User: The target is a bacterial PadR family transcriptional regulator: METSCRCAVPNSARYSHSVNINTQSFWVLTVLTSGPQHGYGLLKEIETLSEGTTRPQVGALYRTIDRLEADGYIEIDSEETVDGRLRRYYRITDDGRGQLMAAVEEVTTMADVARARLGTKRPRRATKPTIRPSLGTAFA
The starting binder is a nanobody: EVQLVESGGGQVETGGSLRLSCQASGSISSFNLIAWFRQRPGKEREFVATITNSGGRTTYGSSVKGRFTISRDNAKSTVYLQMNSLKPEDTAVYYCYAYSNSVNSWGQGTQVTVSS

Computed backbone of the complex, before any changes:
């Protein structure tokens, strides 16, 4: 049913935004490609992989985990008891791997566009509308 | 949801080549991502190759780079995976994957078996 709902409601819930998942979701999926992990392990791995630029708040991380699980991108791998406390380990699903790859390509495209724009000469503000022929022999 | 159908799998000797095809039910020029994944015996699905919607950028998994080539033919709504210098560890079910309009689509998979 939810697949049909996604097909039937193209404009409201699924704006074709440039980013399909947020930054925390991206990092969670990335960490889990290396194997199952529990919530605290995710916090530490995200901080390590992002070289400290991303330090998730615990509550926000668990909301992200809940959302990823609801979307089918991660699932419970196992549970164990450590020092009398239940630890729940998560694993990335096939759909999660696909979604991560889609996000990687989207971010890469965004970065390439921005880099090209930063390397492009600014158009000269012409006092004459005519562009010089020496520039016009190249197709850009 | 887009329908994806893989073909071209089969058995081949080490060092051989195969070309996989992925036929899509709609225009592939509208997809955000088109990719190949594979699932080797006893392993999780892993990324093999992707090709961008525009510009023709290709990216490959480290284990196949230099041996595999992804390409596309928009007129035929088809994506290809040329696999050269095949090794026994390339034995897997190969899946076509597409992401479009927030929908994940997978093909049924095609078996590739590389014998020594």
């Amino acid at each position: 049913m939810e697949t049909s709902c996604r097909c039937a409601v193209p404009n409201s819930a699924r704006y074709s935004h440039s980013v399909n998942i947020n930054t925390q979701s991206f990092w969670v999926l990335t960490v889990l490609t290396s194997g199952p992990q529990h919530g605290y392990g995710l916090l530490k791995e995200i901080e390590t992989l992002s070289e400290g630029t991303t330090r998730p708040q615990v509550g926000a991380l668990y909301r992200t985990i809940d959302r990823l699980e609801a979307d089918g991108y991660i699932e419970i791998d196992s549970e164990e008891t450590v020092d009398g406390r239940l630890r729940r380990y998560y694993r990335i699903t096939d759909d999660g791997r696909g979604q991560l790859m889609a996000a990687v390509e989207e971010v890469t495209t965004m970065a390439d566009v921005a880099r090209a724009r930063l390397g492009t000469k600014r158009p000269r503000r012409a006092t004459k509308p005519t562009i010089r022929p020496s520039l016009g022999t190249a197709f850009a | 949801e887009v329908q994806l159908v893989e073909s071209g799998g089969g058995q081949v000797e080490t060092g051989g080549s195969l070309r996989l095809s992925c036929q899509a039910s709609g225009s592939i020029s509208s997809f955000n991502l088109i990719a190949w994944f594979r699932q080797r015996p006893g392993k999780e699905r892993e990324f093999v190759a992707t090709i961008t919607n525009s510009g023709g950028r290709t990216t490959y998994g480290s284990s196949v780079k230099g041996r595999f080539t992804i390409s596309r033919d928009n007129a035929k709504s088809t994506v290809y995976l040329q696999m050269n210098s095949l090794k026994p560890e390339d034995t897997a079910v190969y899946y076509c994957y597409a992401y479009s309009n927030s929908v994940n689509s997978w093909g049924q998979g095609t078996q590739v078996t590389v014998s020594s």
Where do they meet?

Expert: Mainly along a target helix, from D94 to D112, with both chains numbered sequentially. The binder's CDRs lie against it, while framework residues F37 and F47 cover target M101, and R45 and W106 meet target D94. Nothing here has been made or measured; all structures and binding effects are predictions.

User: With that design as the baseline, what does R57P+Y99L do?

Expert: Binder R57, in CDR2, rests against target T108 and forms a salt bridge with D112. Binder Y99, in CDR3, lies against target Q99 and A102. The predicted effect is strongly negative, and no reliable pose emerges. Losing either the charge or the aromatic ring could be responsible.

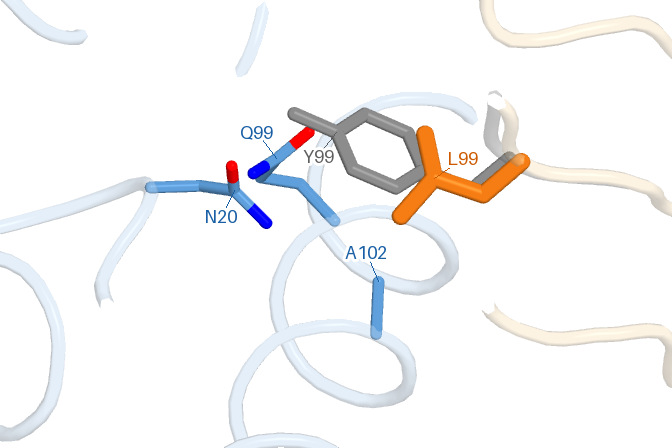
Y99L near target N20, Q99 and A102, with the old side chain gray, the new one orange and target residues blue. Here and below, any dashes link polar atoms that lie close in one sampled model; only those that persist from model to model count as bonds in the text.

User: What about Y97S+N104R, both in CDR3?

Expert: Binder Y97 sits against target G98 and hydrogen-bonds to its backbone, while binder N104 only grazes target Y73, D95, G98 and Q99. The pair has a large negative predicted effect and cannot be placed with confidence. Serine may be too short to reach G98, or arginine too bulky for its site.

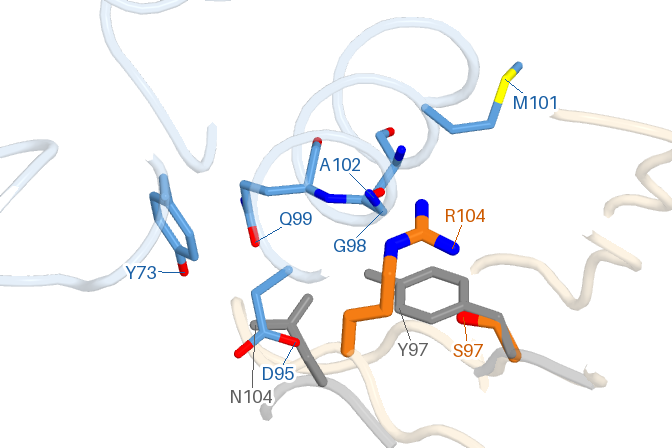
Y97S+N104R beside target Y73, D95, G98 and Q99.

User: And T59A?

Expert: Binder T59, in CDR2, just brushes target E105. The predicted effect is sharply negative, leaving the pose uncertain. So faint a contact does not explain this, though threonine may support the local strand or offer a useful hydroxyl.

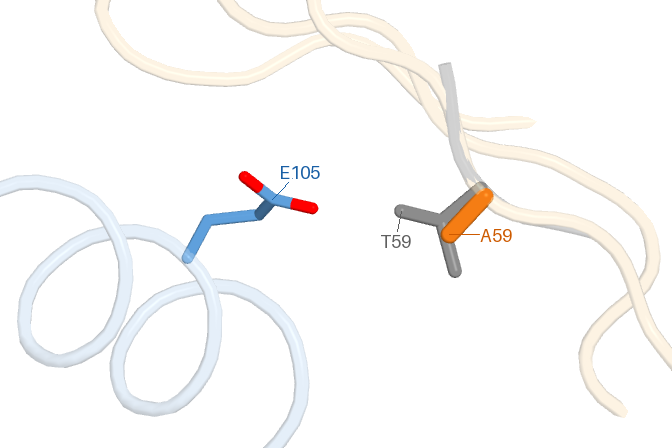
T59A near target E105.

User: How does Y97N fare alone?

Expert: It replaces the binder tyrosine that covers and hydrogen-bonds to target G98. The predicted effect is strongly negative, with no dependable pose. Glycine leaves the helix backbone exposed, and asparagine, although able to hydrogen-bond, probably lacks the reach and flat surface to cover it.

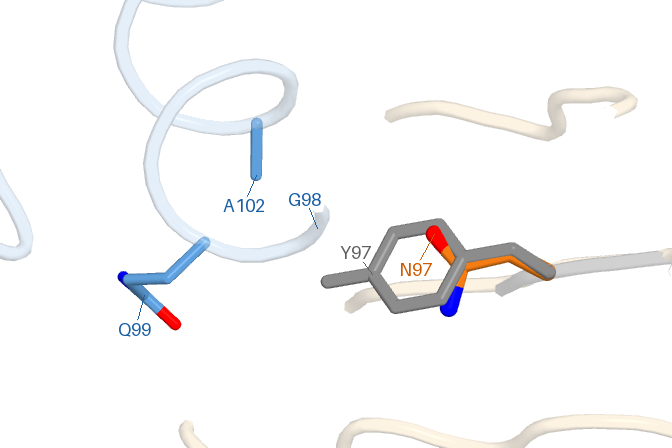
Y97N with target G98, Q99 and A102.

User: What happens with T52W+R57G in CDR2?

Expert: Binder T52 lightly touches target E105, and binder R57 meets target T108 and D112. This step's predicted effect is very negative, and the pose is unresolved. Tryptophan may crowd the helix, while glycine gives up the salt bridge and can loosen the loop.

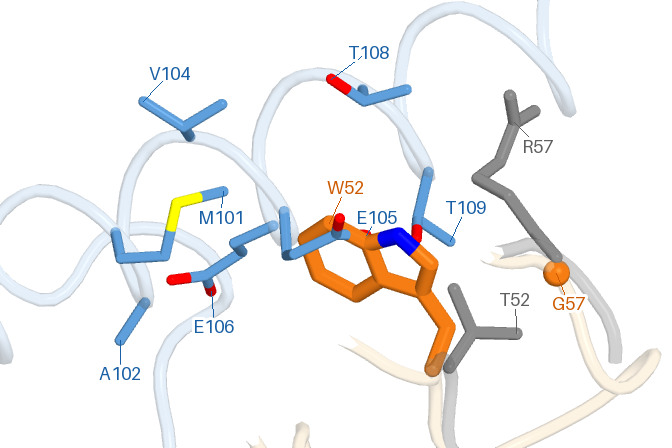
T52W+R57G along target E105, T108 and T109.

User: And L33V+R57E?

Expert: Binder L33, in CDR1, nestles against target M101, A102 and E105, and binder R57 pairs with target D112. Together the replacements have a large negative predicted effect, without a trustworthy pose. Valine shortens a hydrophobic contact, and glutamate would face an acidic patch, so either could hurt.

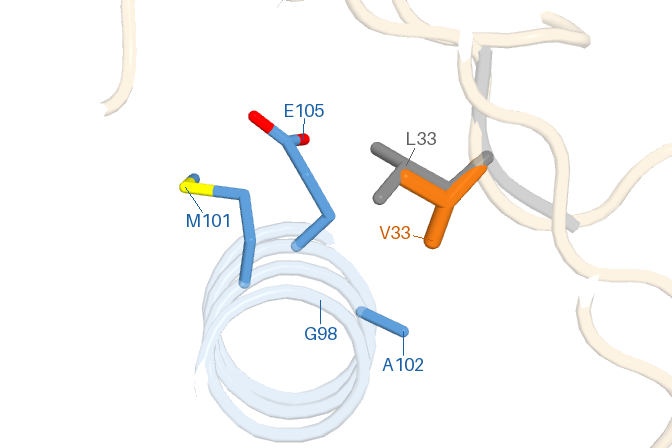
L33V beside target M101, A102 and E105.

User: What does Y99D do?

Expert: It replaces the binder ring lying over target Q99 and A102. The predicted effect is heavily negative, and no convincing pose is found. A short, charged side chain is probably a poor cover for alanine's methyl group and the stem of glutamine.

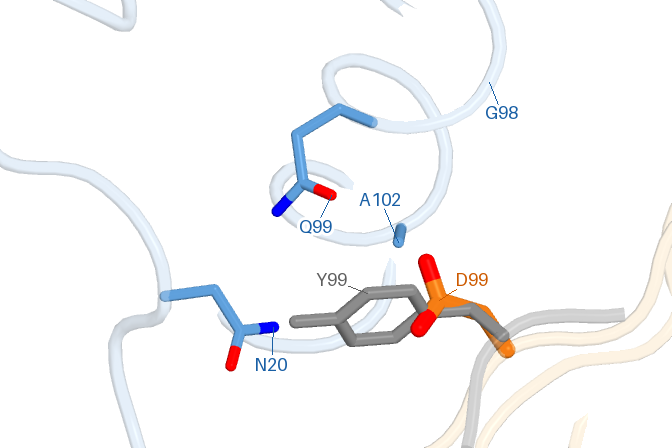
Y99D near target N20, Q99 and A102.

User: How about R57Y+N104S?

Expert: Binder R57 contacts target T108 and D112, and binder N104 skims the area around target Y73 and D95. The predicted effect is strongly negative, with the placement in doubt. Tyrosine keeps bulk but cannot form the salt bridge, a plausible cause, although the serine may contribute.

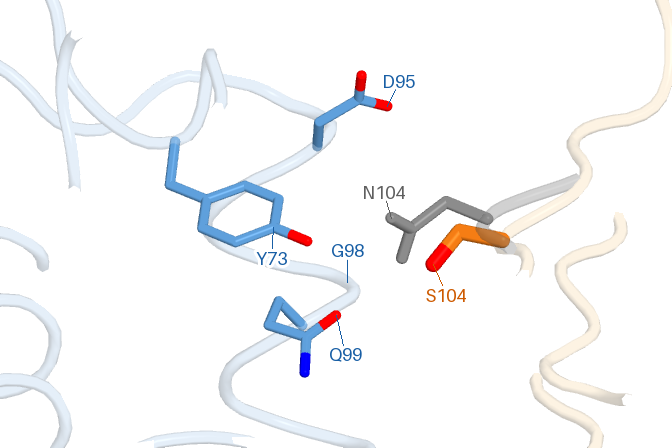
N104S near target Y73, D95, G98 and Q99.

User: What about T50S?

Expert: Binder T50, in CDR2, presses against target E105. The predicted effect is strongly positive, and this becomes the baseline. S50 touches target M101 and E105 only lightly. In this design, binder R57 also forms a salt bridge with target E105 and a hydrogen bond to T109, and binder N104 hydrogen-bonds to target Y73. Removing a methyl group while keeping the hydroxyl may let the helix settle more comfortably.

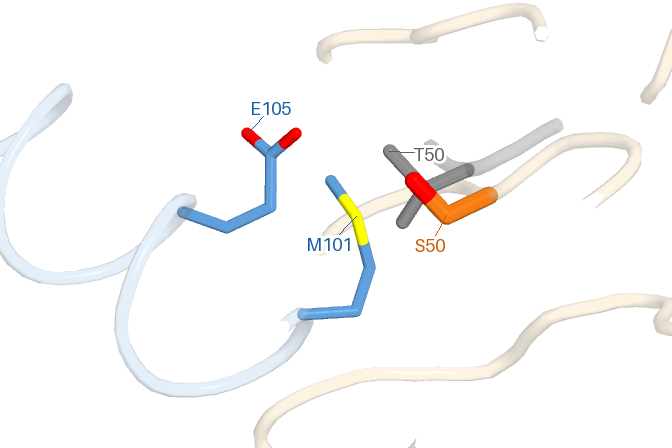
T50S beside target M101 and E105.

User: And S50N at the same position?

Expert: Binder S50 has only those light contacts with target M101 and E105. Here the predicted effect is strongly negative. N50 meets target G98 and hydrogen-bonds to its backbone, but the pose shifts. Binder F37 loses its contact with target G98, and binder R57 and N104 lose their hydrogen bonds to target T109 and Y73. Since serine beats both threonine and asparagine, space seems tight here.

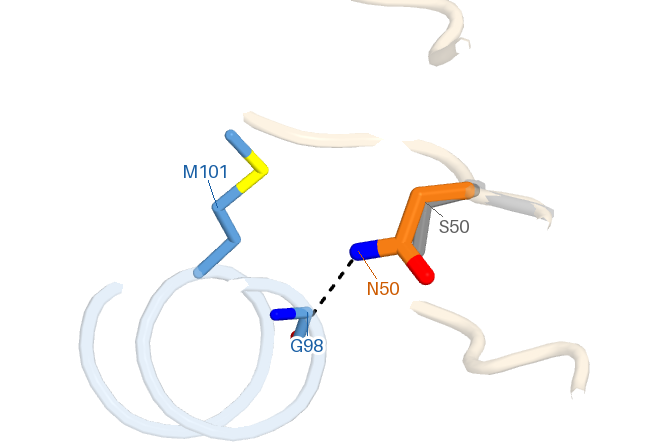
S50N with target G98 and M101.

User: What does R57T+Y99T do to the T50S baseline?

Expert: Binder R57 reaches target E105, T108, T109 and D112, while binder Y99 covers target Q99 and A102. A large negative effect is predicted, and the pose becomes unreliable. Threonine probably lacks the reach of either residue, though their shares of the loss cannot be separated.

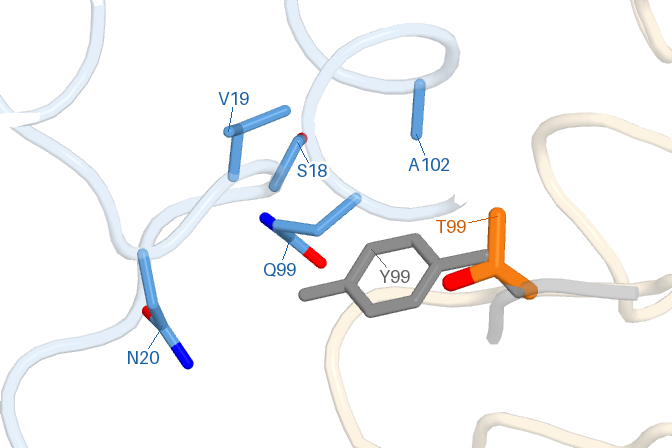
Y99T near target N20, Q99 and A102.

User: And S102G+N104H in CDR3?

Expert: Binder S102 grazes target N20. Binder N104 hydrogen-bonds to target Y73 and leans on D95. The predicted effect is positive, so both replacements join T50S in the baseline. H104 keeps the hydrogen bond and lies against target Y73, D95 and Q99, while binder G102 brushes target N20 and Y73. Binder F37 loses its contact with target G98. Histidine's ring seems to add surface while preserving polarity, and glycine may ease the turn, but neither can be credited alone.

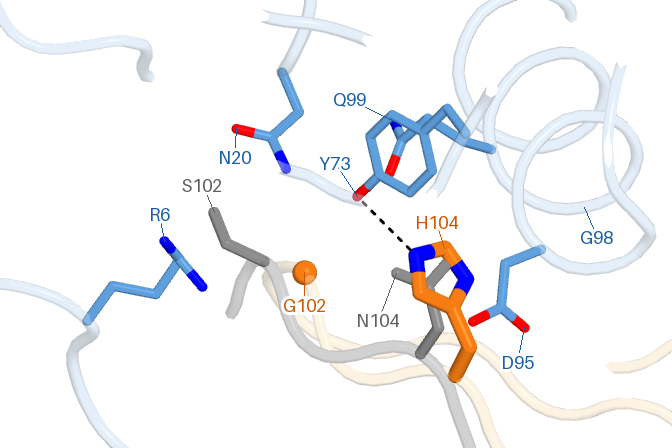
S102G+N104H among target N20, Y73, D95 and Q99.

User: What happens with Y97H+Y99R?

Expert: Binder Y97 holds target G98, and binder Y99 now hydrogen-bonds to target N20 besides covering Q99 and A102. The predicted effect is strongly negative. In a different pose, binder H97 hydrogen-bonds to target D95, and binder R99 contacts target G72 and T93 and forms salt bridges with E75 and D95. These apparently cannot make up for the tyrosines' fit along the helix.

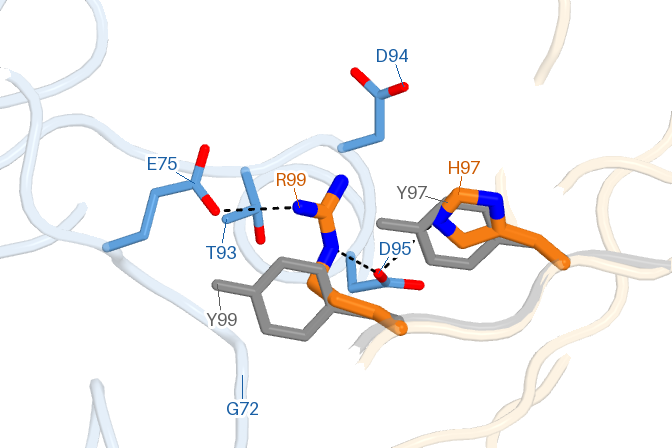
Y97H+Y99R with target G72, E75, T93 and D95.

User: And Y99N alone?

Expert: Binder Y99 spans target N20, Q99 and A102. Replacing it has a large negative predicted effect, with no credible pose. Neutral asparagine fares poorly just as aspartate does, suggesting that the missing ring and reach matter beyond charge.

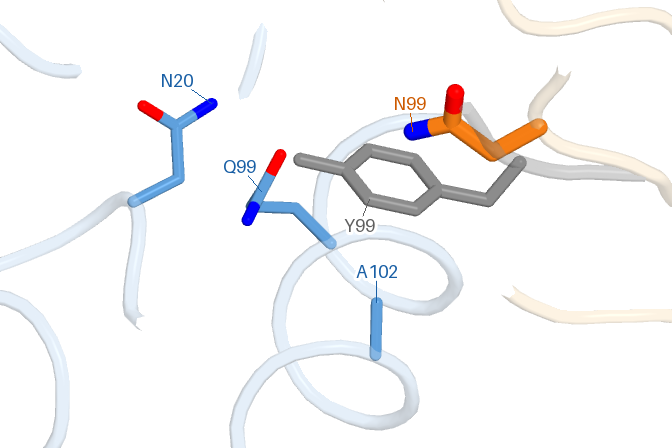
Y99N near target N20, Q99 and A102.

User: What about Y99L+H104L?

Expert: Binder Y99 and H104 hydrogen-bond to target N20 and Y73 respectively, and both touch target Q99. The predicted effect is very negative. The pose shifts, leaving binder L99 just grazing target A102 and binder L104 against target D95, although binder F37 regains target G98. Leucine side chains cannot hydrogen-bond, so hydrophobic bulk alone seems insufficient on this polar edge.

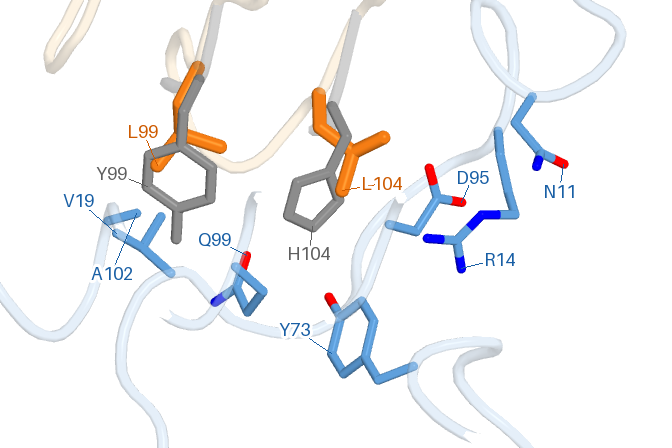
Y99L+H104L near target Y73, D95, Q99 and A102.

User: How does L33V+R57V fare?

Expert: Binder L33 sits against target M101, A102 and E105. Binder R57 has salt bridges to target E105 and D112, hydrogen bonds to T109 and the E105 backbone, and contact with T108. The predicted effect is strongly negative, and no pose is well supported. Valine cannot reproduce that polar network, though the shorter side chain at binder position 33 may also cost something.

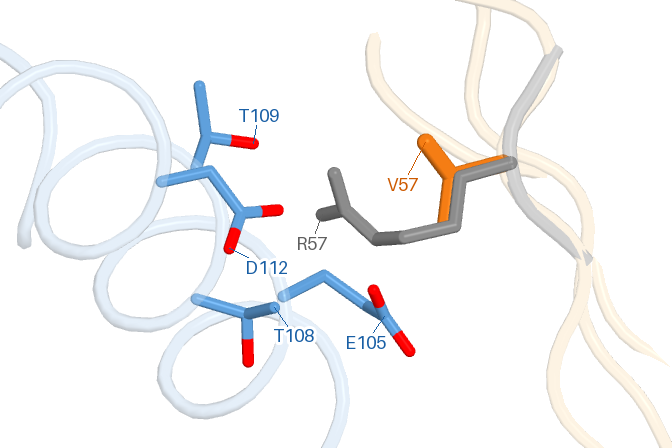
R57V facing target E105, T108, T109 and D112.

User: And Y99V+G102A?

Expert: Binder Y99 contacts target N20, Q99 and A102, while binder G102 skims target N20 and Y73. For this pair the predicted effect is negative. The pose shifts, with binder V99 against target V19 and binder A102 brushing target Y15 and H17. Binder F37 regains target G98 and binder Y97 hydrogen-bonds to the target Q99 backbone, but binder H104 loses target Y73 and Q99. The loop probably resettles less favorably, and the contacts do not explain why the loss is milder than with other Y99 replacements.

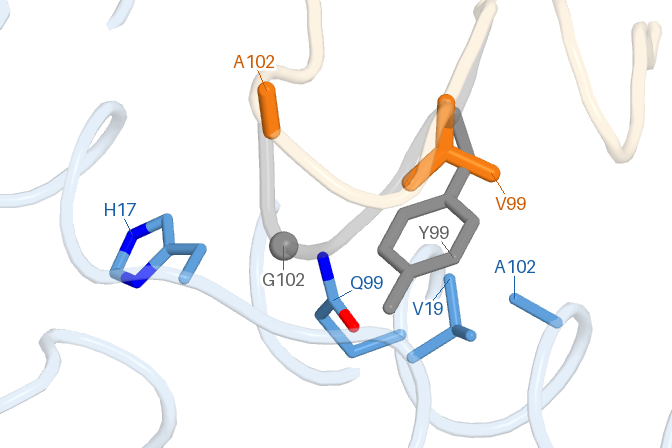
Y99V+G102A near target H17, V19, Q99 and A102.

User: Which design comes out best?

Expert: The one carrying T50S+S102G+N104H, which has a confidently modelled interface and a strongly positive predicted effect relative to the start: EVQLVESGGGQVETGGSLRLSCQASGSISSFNLIAWFRQRPGKEREFVASITNSGGRTTYGSSVKGRFTISRDNAKSTVYLQMNSLKPEDTAVYYCYAYSNGVHSWGQGTQVTVSS

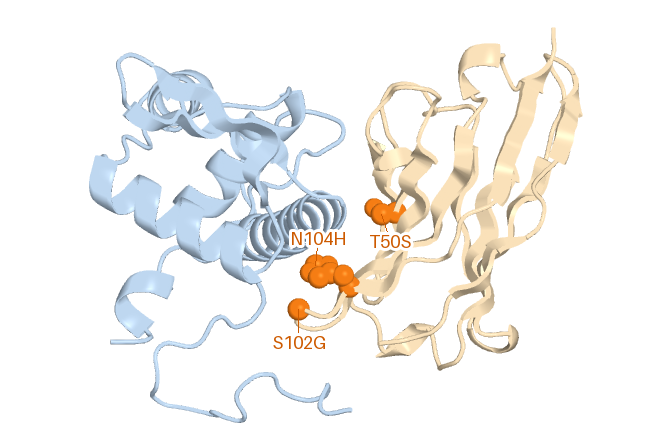
The final complex, with the target pale blue, the binder pale orange and the side chains that differ from the start as orange spheres.

User: So what does this target want from a binder?

Expert: The predictions favor tyrosines at binder positions 97 and 99, one covering target G98, the other spanning target N20, Q99 and A102. Target M101 takes hydrophobic cover from binder L33 and F47. Binder R45 and W106 hold target D94 and D95, and binder F37 and E44 meet target R97.

Around target E105, small hydroxyl side chains are favored: binder S50 and T59 both hydrogen-bond to it in the final model. A long, positive side chain at binder position 57 appears to suit target E105 and D112, though R57, like L33, is only ever replaced alongside another residue. Near target Y73, the favored combination is a polar ring at binder position 104 with glycine at 102.

The predictions argue against shrinking either tyrosine, crowding position 50, putting alanine at 59, or gaining new contacts at the cost of the fit along the helix.